Designing a minibinder for the Inhibitor I9 domain of SBT2.2

Our target is the Inhibitor I9 domain of the Arabidopsis thaliana subtilisin-like protease SBT2.2: VYIVTLRQASSLHLFQQEAEEVKRVRDQSKHGDTSKFTRPKLQPRNISRSRYWRSRRSAIAQAHDSLLRNALKGEKYIKLYSFHYLINGFAVFVSSQQAETLSRRREVANIVLDFSVRTA

We start from this 92-residue helical minibinder: SKKLTLKEAELAMEKAFKLIEKMAKNDTPEAREEFIDFMADVIKGLRESDLPNKDEIIKNMEKFLRFELILIVGLDDDEIDEIWDKIYEKAN

This is the structural model for those sequences.
Amino acid sequence: VYIVTLRQASSLHLFQQEAEEVKRVRDQSKHGDTSKFTRPKLQPRNISRSRYWRSRRSAIAQAHDSLLRNALKGEKYIKLYSFHYLINGFAVFVSSQQAETLSRRREVANIVLDFSVRTA
Amino acid sequence: SKKLTLKEAELAMEKAFKLIEKMAKNDTPEAREEFIDFMADVIKGLRESDLPNKDEIIKNMEKFLRFELILIVGLDDDEIDEIWDKIYEKAN
Repeated sequence: VYIVTLRQASSLHLFQQEAEEVKRVRDQSKHGDTSKFTRPKLQPRNISRSRYWRSRRSAIAQAHDSLLRNALKGEKYIKLYSFHYLINGFAVFVSSQQAETLSRRREVANIVLDFSVRTA
Repeated sequence: SKKLTLKEAELAMEKAFKLIEKMAKNDTPEAREEFIDFMADVIKGLRESDLPNKDEIIKNMEKFLRFELILIVGLDDDEIDEIWDKIYEKAN
């Protein structure tokens, strides 16, 4: 089993810019006297948070499936997991030759053999 | 266990979201302590892991979860700093 890490940013990295902008707006609202009465509320996502992250996971997993399909066209492989929070990548059961083929893709930043997933 | 796998680290994020949602419904000292205890265990497990870029992962987890505490729970910076100070103290 190999862990394939992609160059495209993970969900955490994509979220960072939004989080910094929301905090900047909140900090700016403390500037004037009226800001304590009209302080902008952050958009609450707590009720729909799981739907938001499921949508992000689905889009990233579809990109992983497309990469595998295009790189290993007509070959057998088993994608075990798609990761999207901490890294943008996936766990795949492939041959060492297939791993080498994947490593040549410009989208792929790194490939490592993961023994902890293989023995489960 | 001490070491976290990549899958376990990803599952930890899902549980962290659930604990933050619990605080959002009812922000009590007990709800905060449950989040603190869980995150302390996660950070300890990440520090002992073989994950590539584990220090960067921990830093990014903190940044992301700080934002969630602001957005969902509505905590101010002092409250969030106190929570994270306790997390790192317990992870020591």

The target site spans a helix carrying Phe15 and Ala19, another carrying Arg49 and Trp53, and strands and loops bearing Ile3, Tyr81, Phe83, Tyr85 and Leu86. Every structure here is computed, and every effect comes from comparing predicted interfaces, with nothing measured. Each trial makes substitutions in the best binder so far, the parent. Our first parent has no reliable placement on the target.

1. The change to methionine in place of Phe17 and glutamate in place of Gly74 is predicted to be neutral for binding. These sit in helix 1 and a loop, but neither design docks convincingly, so contacts explain nothing. The parent stays.

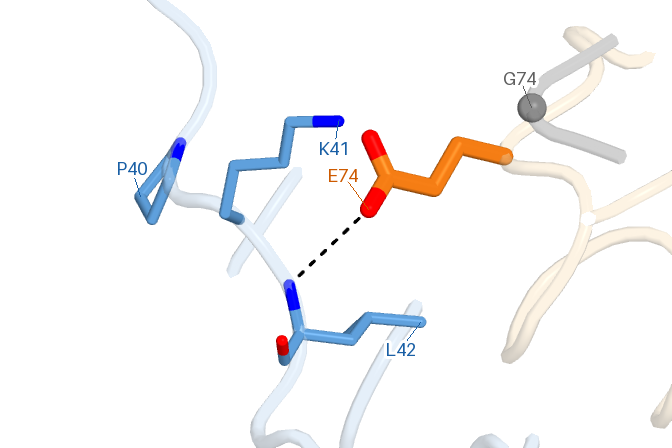
Glutamate in place of Gly74 near target Pro40, Lys41 and Leu42, with old in gray, new in orange and target in blue. Each close-up shows one of several predicted models, with close polar atoms joined by dashes; the discussion ignores those that don't recur across predictions.

2. Predicted outcome of serine in place of Thr5, valine in place of Ile57 and tyrosine in place of Met61: a less stable complex. Resizing two hydrophobic residues in helix 3 might disturb packing, but without a trustworthy pose we can only guess.

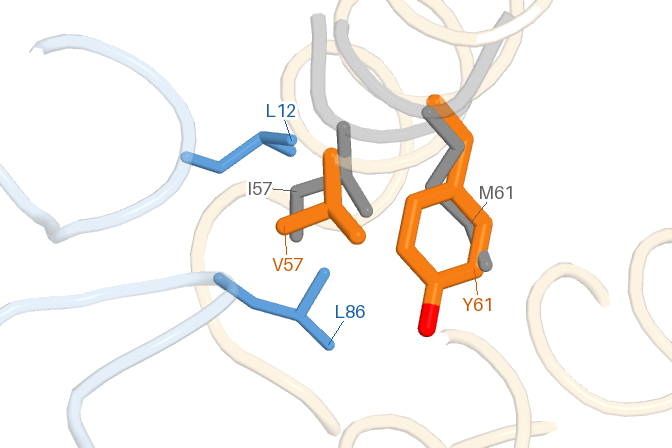
Tyrosine in place of Met61 and valine in place of Ile57, with target Leu12 and Leu86.

3. Here aspartate in place of Phe67 and serine in place of Glu68 keep predicted binding steady. Helix 3 sheds a ring and moves a negative charge, yet the binder remains unplaced, and we keep neither substitution.

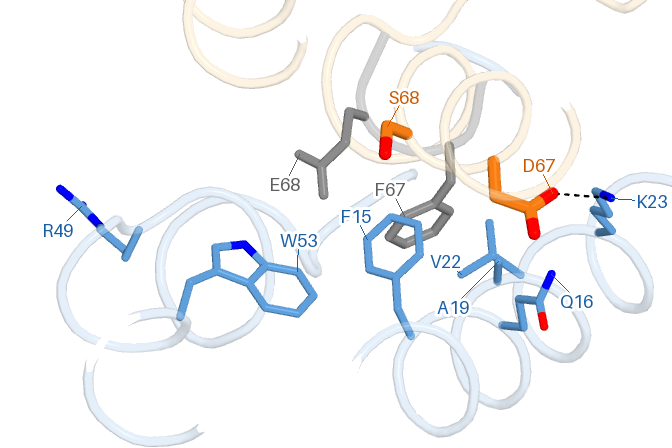
Aspartate in place of Phe67 and serine in place of Glu68, with target Phe15, Ala19 and Arg49.

4. The change to leucine in place of Lys7, lysine in place of Leu11 and methionine in place of Phe17 is predicted to help binding. Helix 1 now finds a seat: Leu7 lies against target Tyr81 and Phe83, Lys11 against the same tyrosine, and Met17 grazes target Trp53 and Tyr85. Leucine plausibly suits that aromatic patch better than a charge does, though its effect is not isolated. All three enter the new parent.

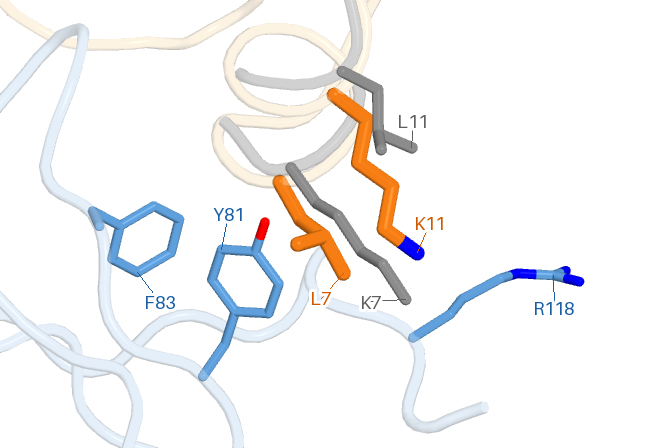
Leucine in place of Lys7 and lysine in place of Leu11, with target Tyr81 and Phe83.

5. Computed outcome of phenylalanine in place of Leu7 and serine in place of Lys63: a destabilized complex. In the parent, Leu7 meets target Tyr81 and Phe83, and Lys63 in helix 3 meets target Gln16. Now the pose is uncertain. The ring may be too bulky, or the serine too short.

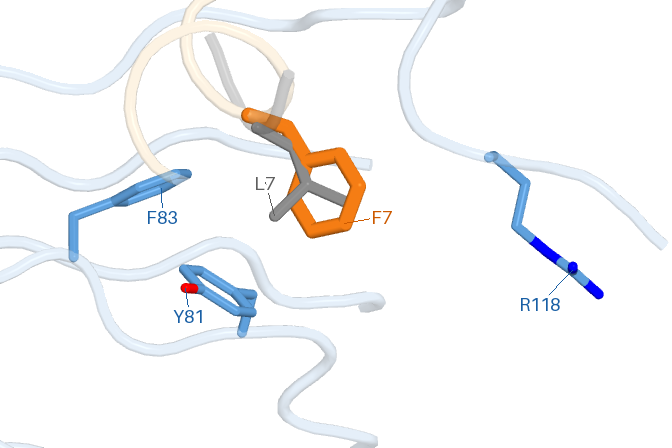
Phenylalanine in place of Leu7, with target Tyr81 and Phe83.

6. Here isoleucine in place of Glu10 and threonine in place of Glu14 sharply lower predicted binding. The parent's Glu10 hydrogen-bonds to the backbone of target His84, Tyr85 and Leu86, while its Glu14 forms a salt bridge with target Arg57. Isoleucine's side chain cannot hydrogen-bond and threonine has no charge, which may be why reliable docking disappears.

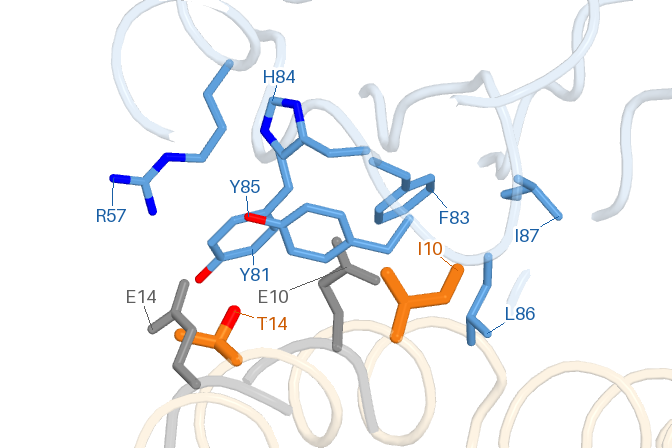
Isoleucine in place of Glu10 and threonine in place of Glu14, with target Arg57, His84, Tyr85 and Leu86.

7. The change to glycine in place of Glu21 and isoleucine in place of Phe64 probably hurts predicted binding. From helix 3, Phe64 reaches target Leu12, Phe15, Trp53 and Tyr85; in a shifted pose, the smaller isoleucine misses Trp53 and Tyr85. Binder Glu21 has little contact to lose, but glycine could loosen helix 1. The parent stands.

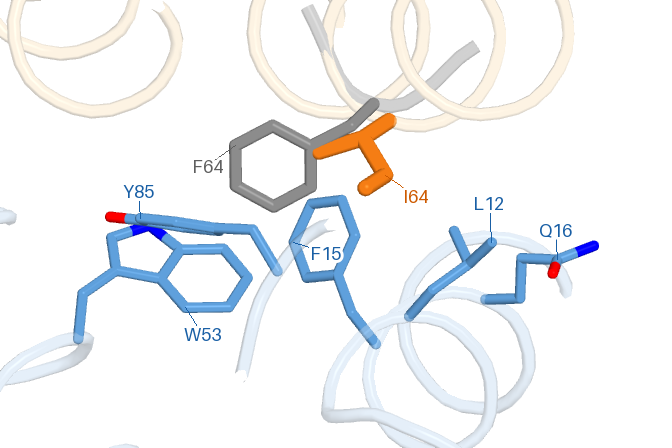
Isoleucine in place of Phe64, with target Leu12, Phe15, Trp53 and Tyr85.

8. Modelled outcome of tyrosine in place of Glu14, asparagine in place of Lys63 and isoleucine in place of Leu71: a complex about as stable as before. Tyr14 trades the salt bridge for hydrogen bonds to target Arg57 and His84. Asn63 leaves target Gln16, and Ile71 leaves target Leu42 for Glu18, Ala19 and Asn46. Gains and losses seem to cancel, and nothing carries forward.

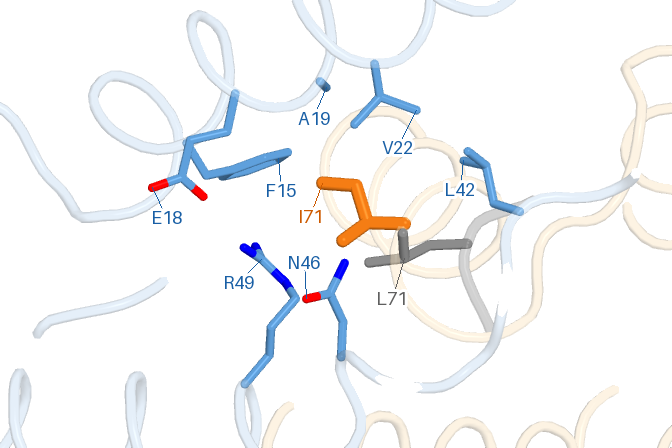
Isoleucine in place of Leu71, with target Glu18, Ala19, Leu42 and Arg49.

9. Here glutamine in place of Asn60, tyrosine in place of Phe67 and alanine in place of Glu68 lower expected binding. Along helix 3, Gln60 settles against target Leu12, and Tyr67 hydrogen-bonds to target Gln16. But alanine forfeits the salt bridge to target Arg49, and as the binder moves, Leu7 leaves target Phe83. Those losses may outweigh the gains.

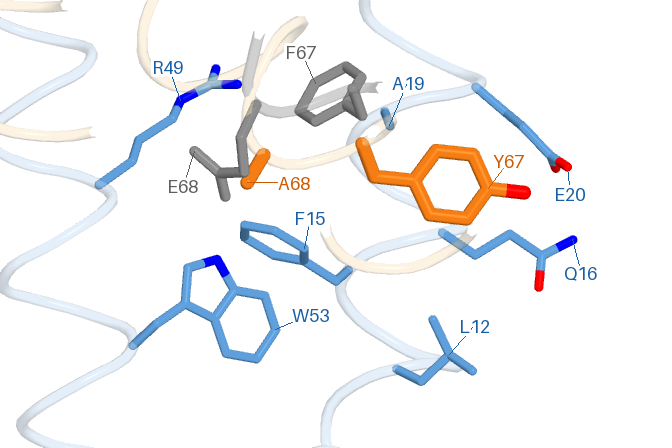
Tyrosine in place of Phe67 and alanine in place of Glu68, with target Phe15, Gln16 and Arg49.

10. The change to tyrosine in place of Glu10 and glutamate in place of Gly74 is predicted to help binding greatly. Tyr10 gives up glutamate's hydrogen bonds and nestles among target Ile3, Phe83, Leu86 and Ile87. The binder shifts, so Leu6 meets target Ile3 and its backbone hydrogen-bonds to target Asp114. Glu74, like the glycine, only brushes target Lys41, so I infer that the ring's hydrophobic packing is the likelier cause. Both enter the new parent.

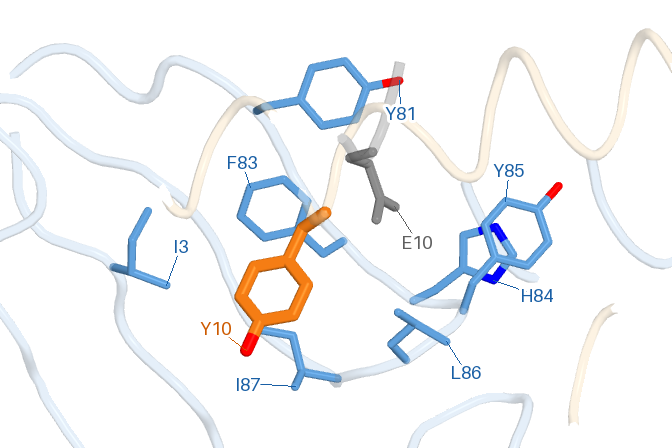
Tyrosine in place of Glu10, with target Ile3, Phe83, Leu86 and Ile87.

11. Predicted outcome of aspartate in place of Tyr10, tyrosine in place of Phe67 and glutamine in place of Glu74: a far less stable complex. Asp10 hydrogen-bonds to the target backbone and pairs with target Arg57, and the other substitutions add hydrogen bonds too. Yet binder positions 6 and 10 both lose target Ile3, and Leu6 loses its bond to target Asp114. Extra polar contacts apparently cannot repay that.

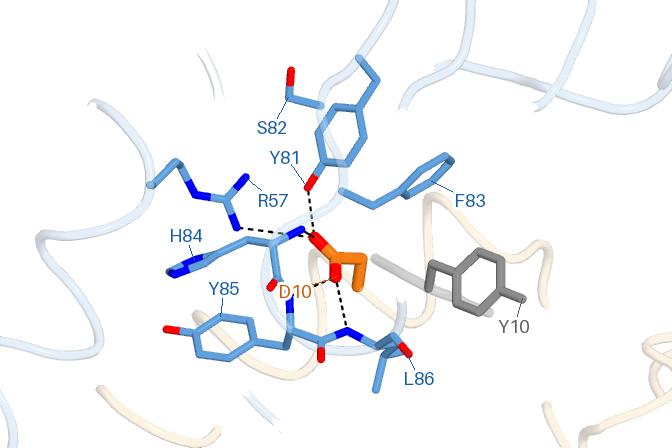
Aspartate in place of Tyr10, with target Arg57, Tyr81, His84 and Tyr85.

12. Here asparagine in place of Leu6, isoleucine in place of Met61 and arginine in place of Ile70 lower modelled binding steeply. Asn6 adds a hydrogen bond to target Asp114 but puts a polar group against target Ile3, which binder Tyr10 no longer reaches. Ile61 withdraws from target Leu86, and Arg70 pairs with target Asp27 while crowding the target's positive Lys23. Any of these could contribute.

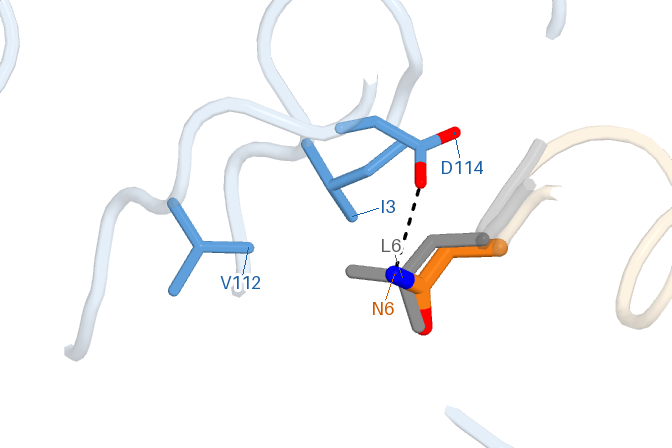
Asparagine in place of Leu6, with target Ile3, Val112 and Asp114.

13. The change to proline in place of Glu14, aspartate in place of Glu48 and aspartate in place of Phe67 is predicted to help binding slightly. Their own contacts don't explain it: Pro14 keeps target Tyr85 but loses the Arg57 bridge, Asp67 keeps only target Ala19, and Asp48 in helix 2 has no stable target partner. Gains elsewhere may compensate, as binder Met17 reaches target Trp53 and binder Lys63 hydrogen-bonds to target Gln16. This becomes the parent.

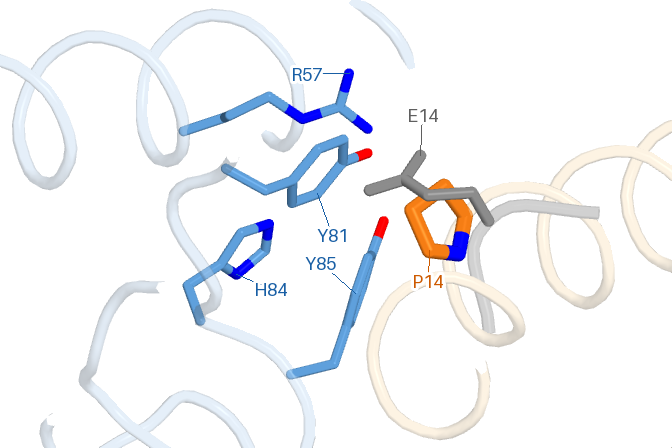
Proline in place of Glu14, with target Arg57, Tyr81 and Tyr85.

14. Computed outcome of asparagine in place of Leu71 and tyrosine in place of Leu75: a weaker complex. Leu71 covers target Phe15, Glu18 and Ala19, whereas polar Asn71 meets only target Arg49 in a shifted pose. In the following loop, Tyr75 loses the backbone hydrogen bond to target Arg26. Either loss could matter.

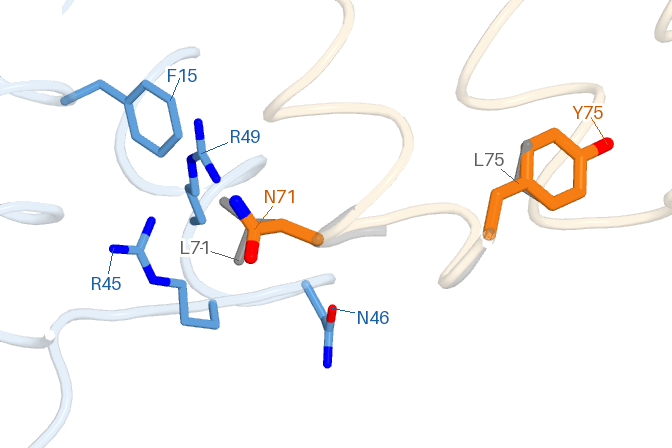
Asparagine in place of Leu71 and tyrosine in place of Leu75, the old binder overlaid on the new pose, with target Phe15 and Arg49.

15. Here aspartate in place of Tyr10, leucine in place of Lys11 and glutamate in place of Lys25 greatly lower predicted binding. Leu11 still touches target Tyr81, and the Glu25 backbone gains a bond to target Lys41. Asp10 again bonds to the target backbone but abandons target Ile3 and Ile87, while binder Leu6 loses target Ile3 and Asp114. The echo of trial 11 suggests that losing the tyrosine is the main cost.

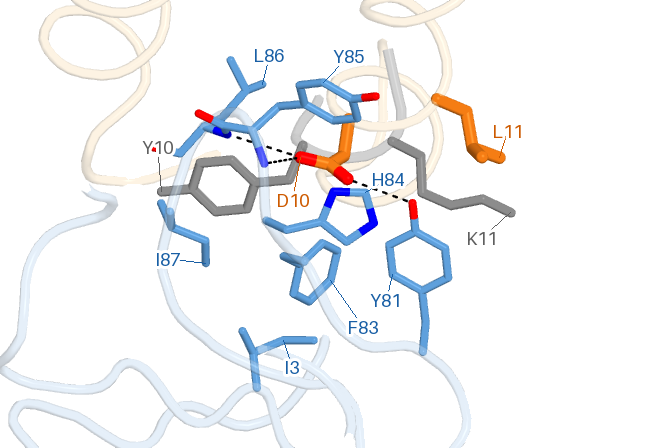
Aspartate in place of Tyr10 and leucine in place of Lys11, with target Ile3, Tyr81, Phe83 and Ile87.

The best design comes from trial 13, with a confidently modelled interface and far better predicted binding than the start: SKKLTLLEAYKAMPKAMKLIEKMAKNDTPEAREEFIDFMADVIKGLRDSDLPNKDEIIKNMEKFLRDELILIVELDDDEIDEIWDKIYEKAN

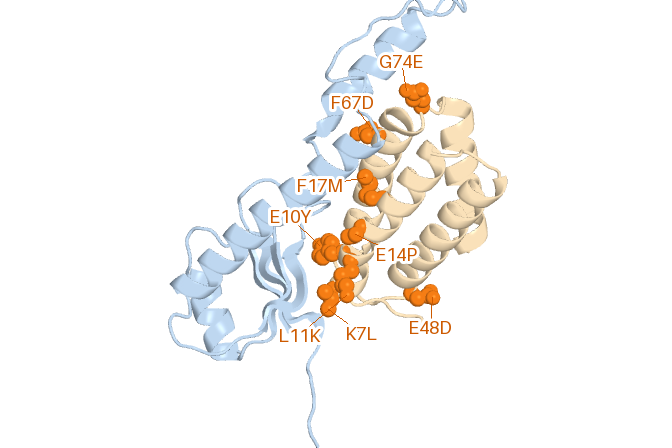
The final complex, target pale blue and binder pale orange, with side chains that differ from the start as orange spheres.

So what does this target want? Since substitutions always come in groups, individual roles remain inferences. On binder helix 1, the predictions favor leucines at 6 and 7 and tyrosine at 10, covering target Ile3, Phe83, Leu86 and Ile87, with the binder backbone hydrogen-bonded to target Asp114.

On helix 3, they favor an aromatic ring at 64 against target Leu12, Trp53 and Tyr85, an acid at 68 facing target Arg49, and hydrophobic side chains at 61, 70 and 71. Binder positions 14 and 67 seem more tolerant.

They disfavor aspartate or isoleucine at 10, phenylalanine at 7, asparagine at 6 or 71, and a positive charge at 70 beside target Lys23. Above all, the predictions favor preserving the hydrophobic fit around target Ile3 over collecting more hydrogen bonds.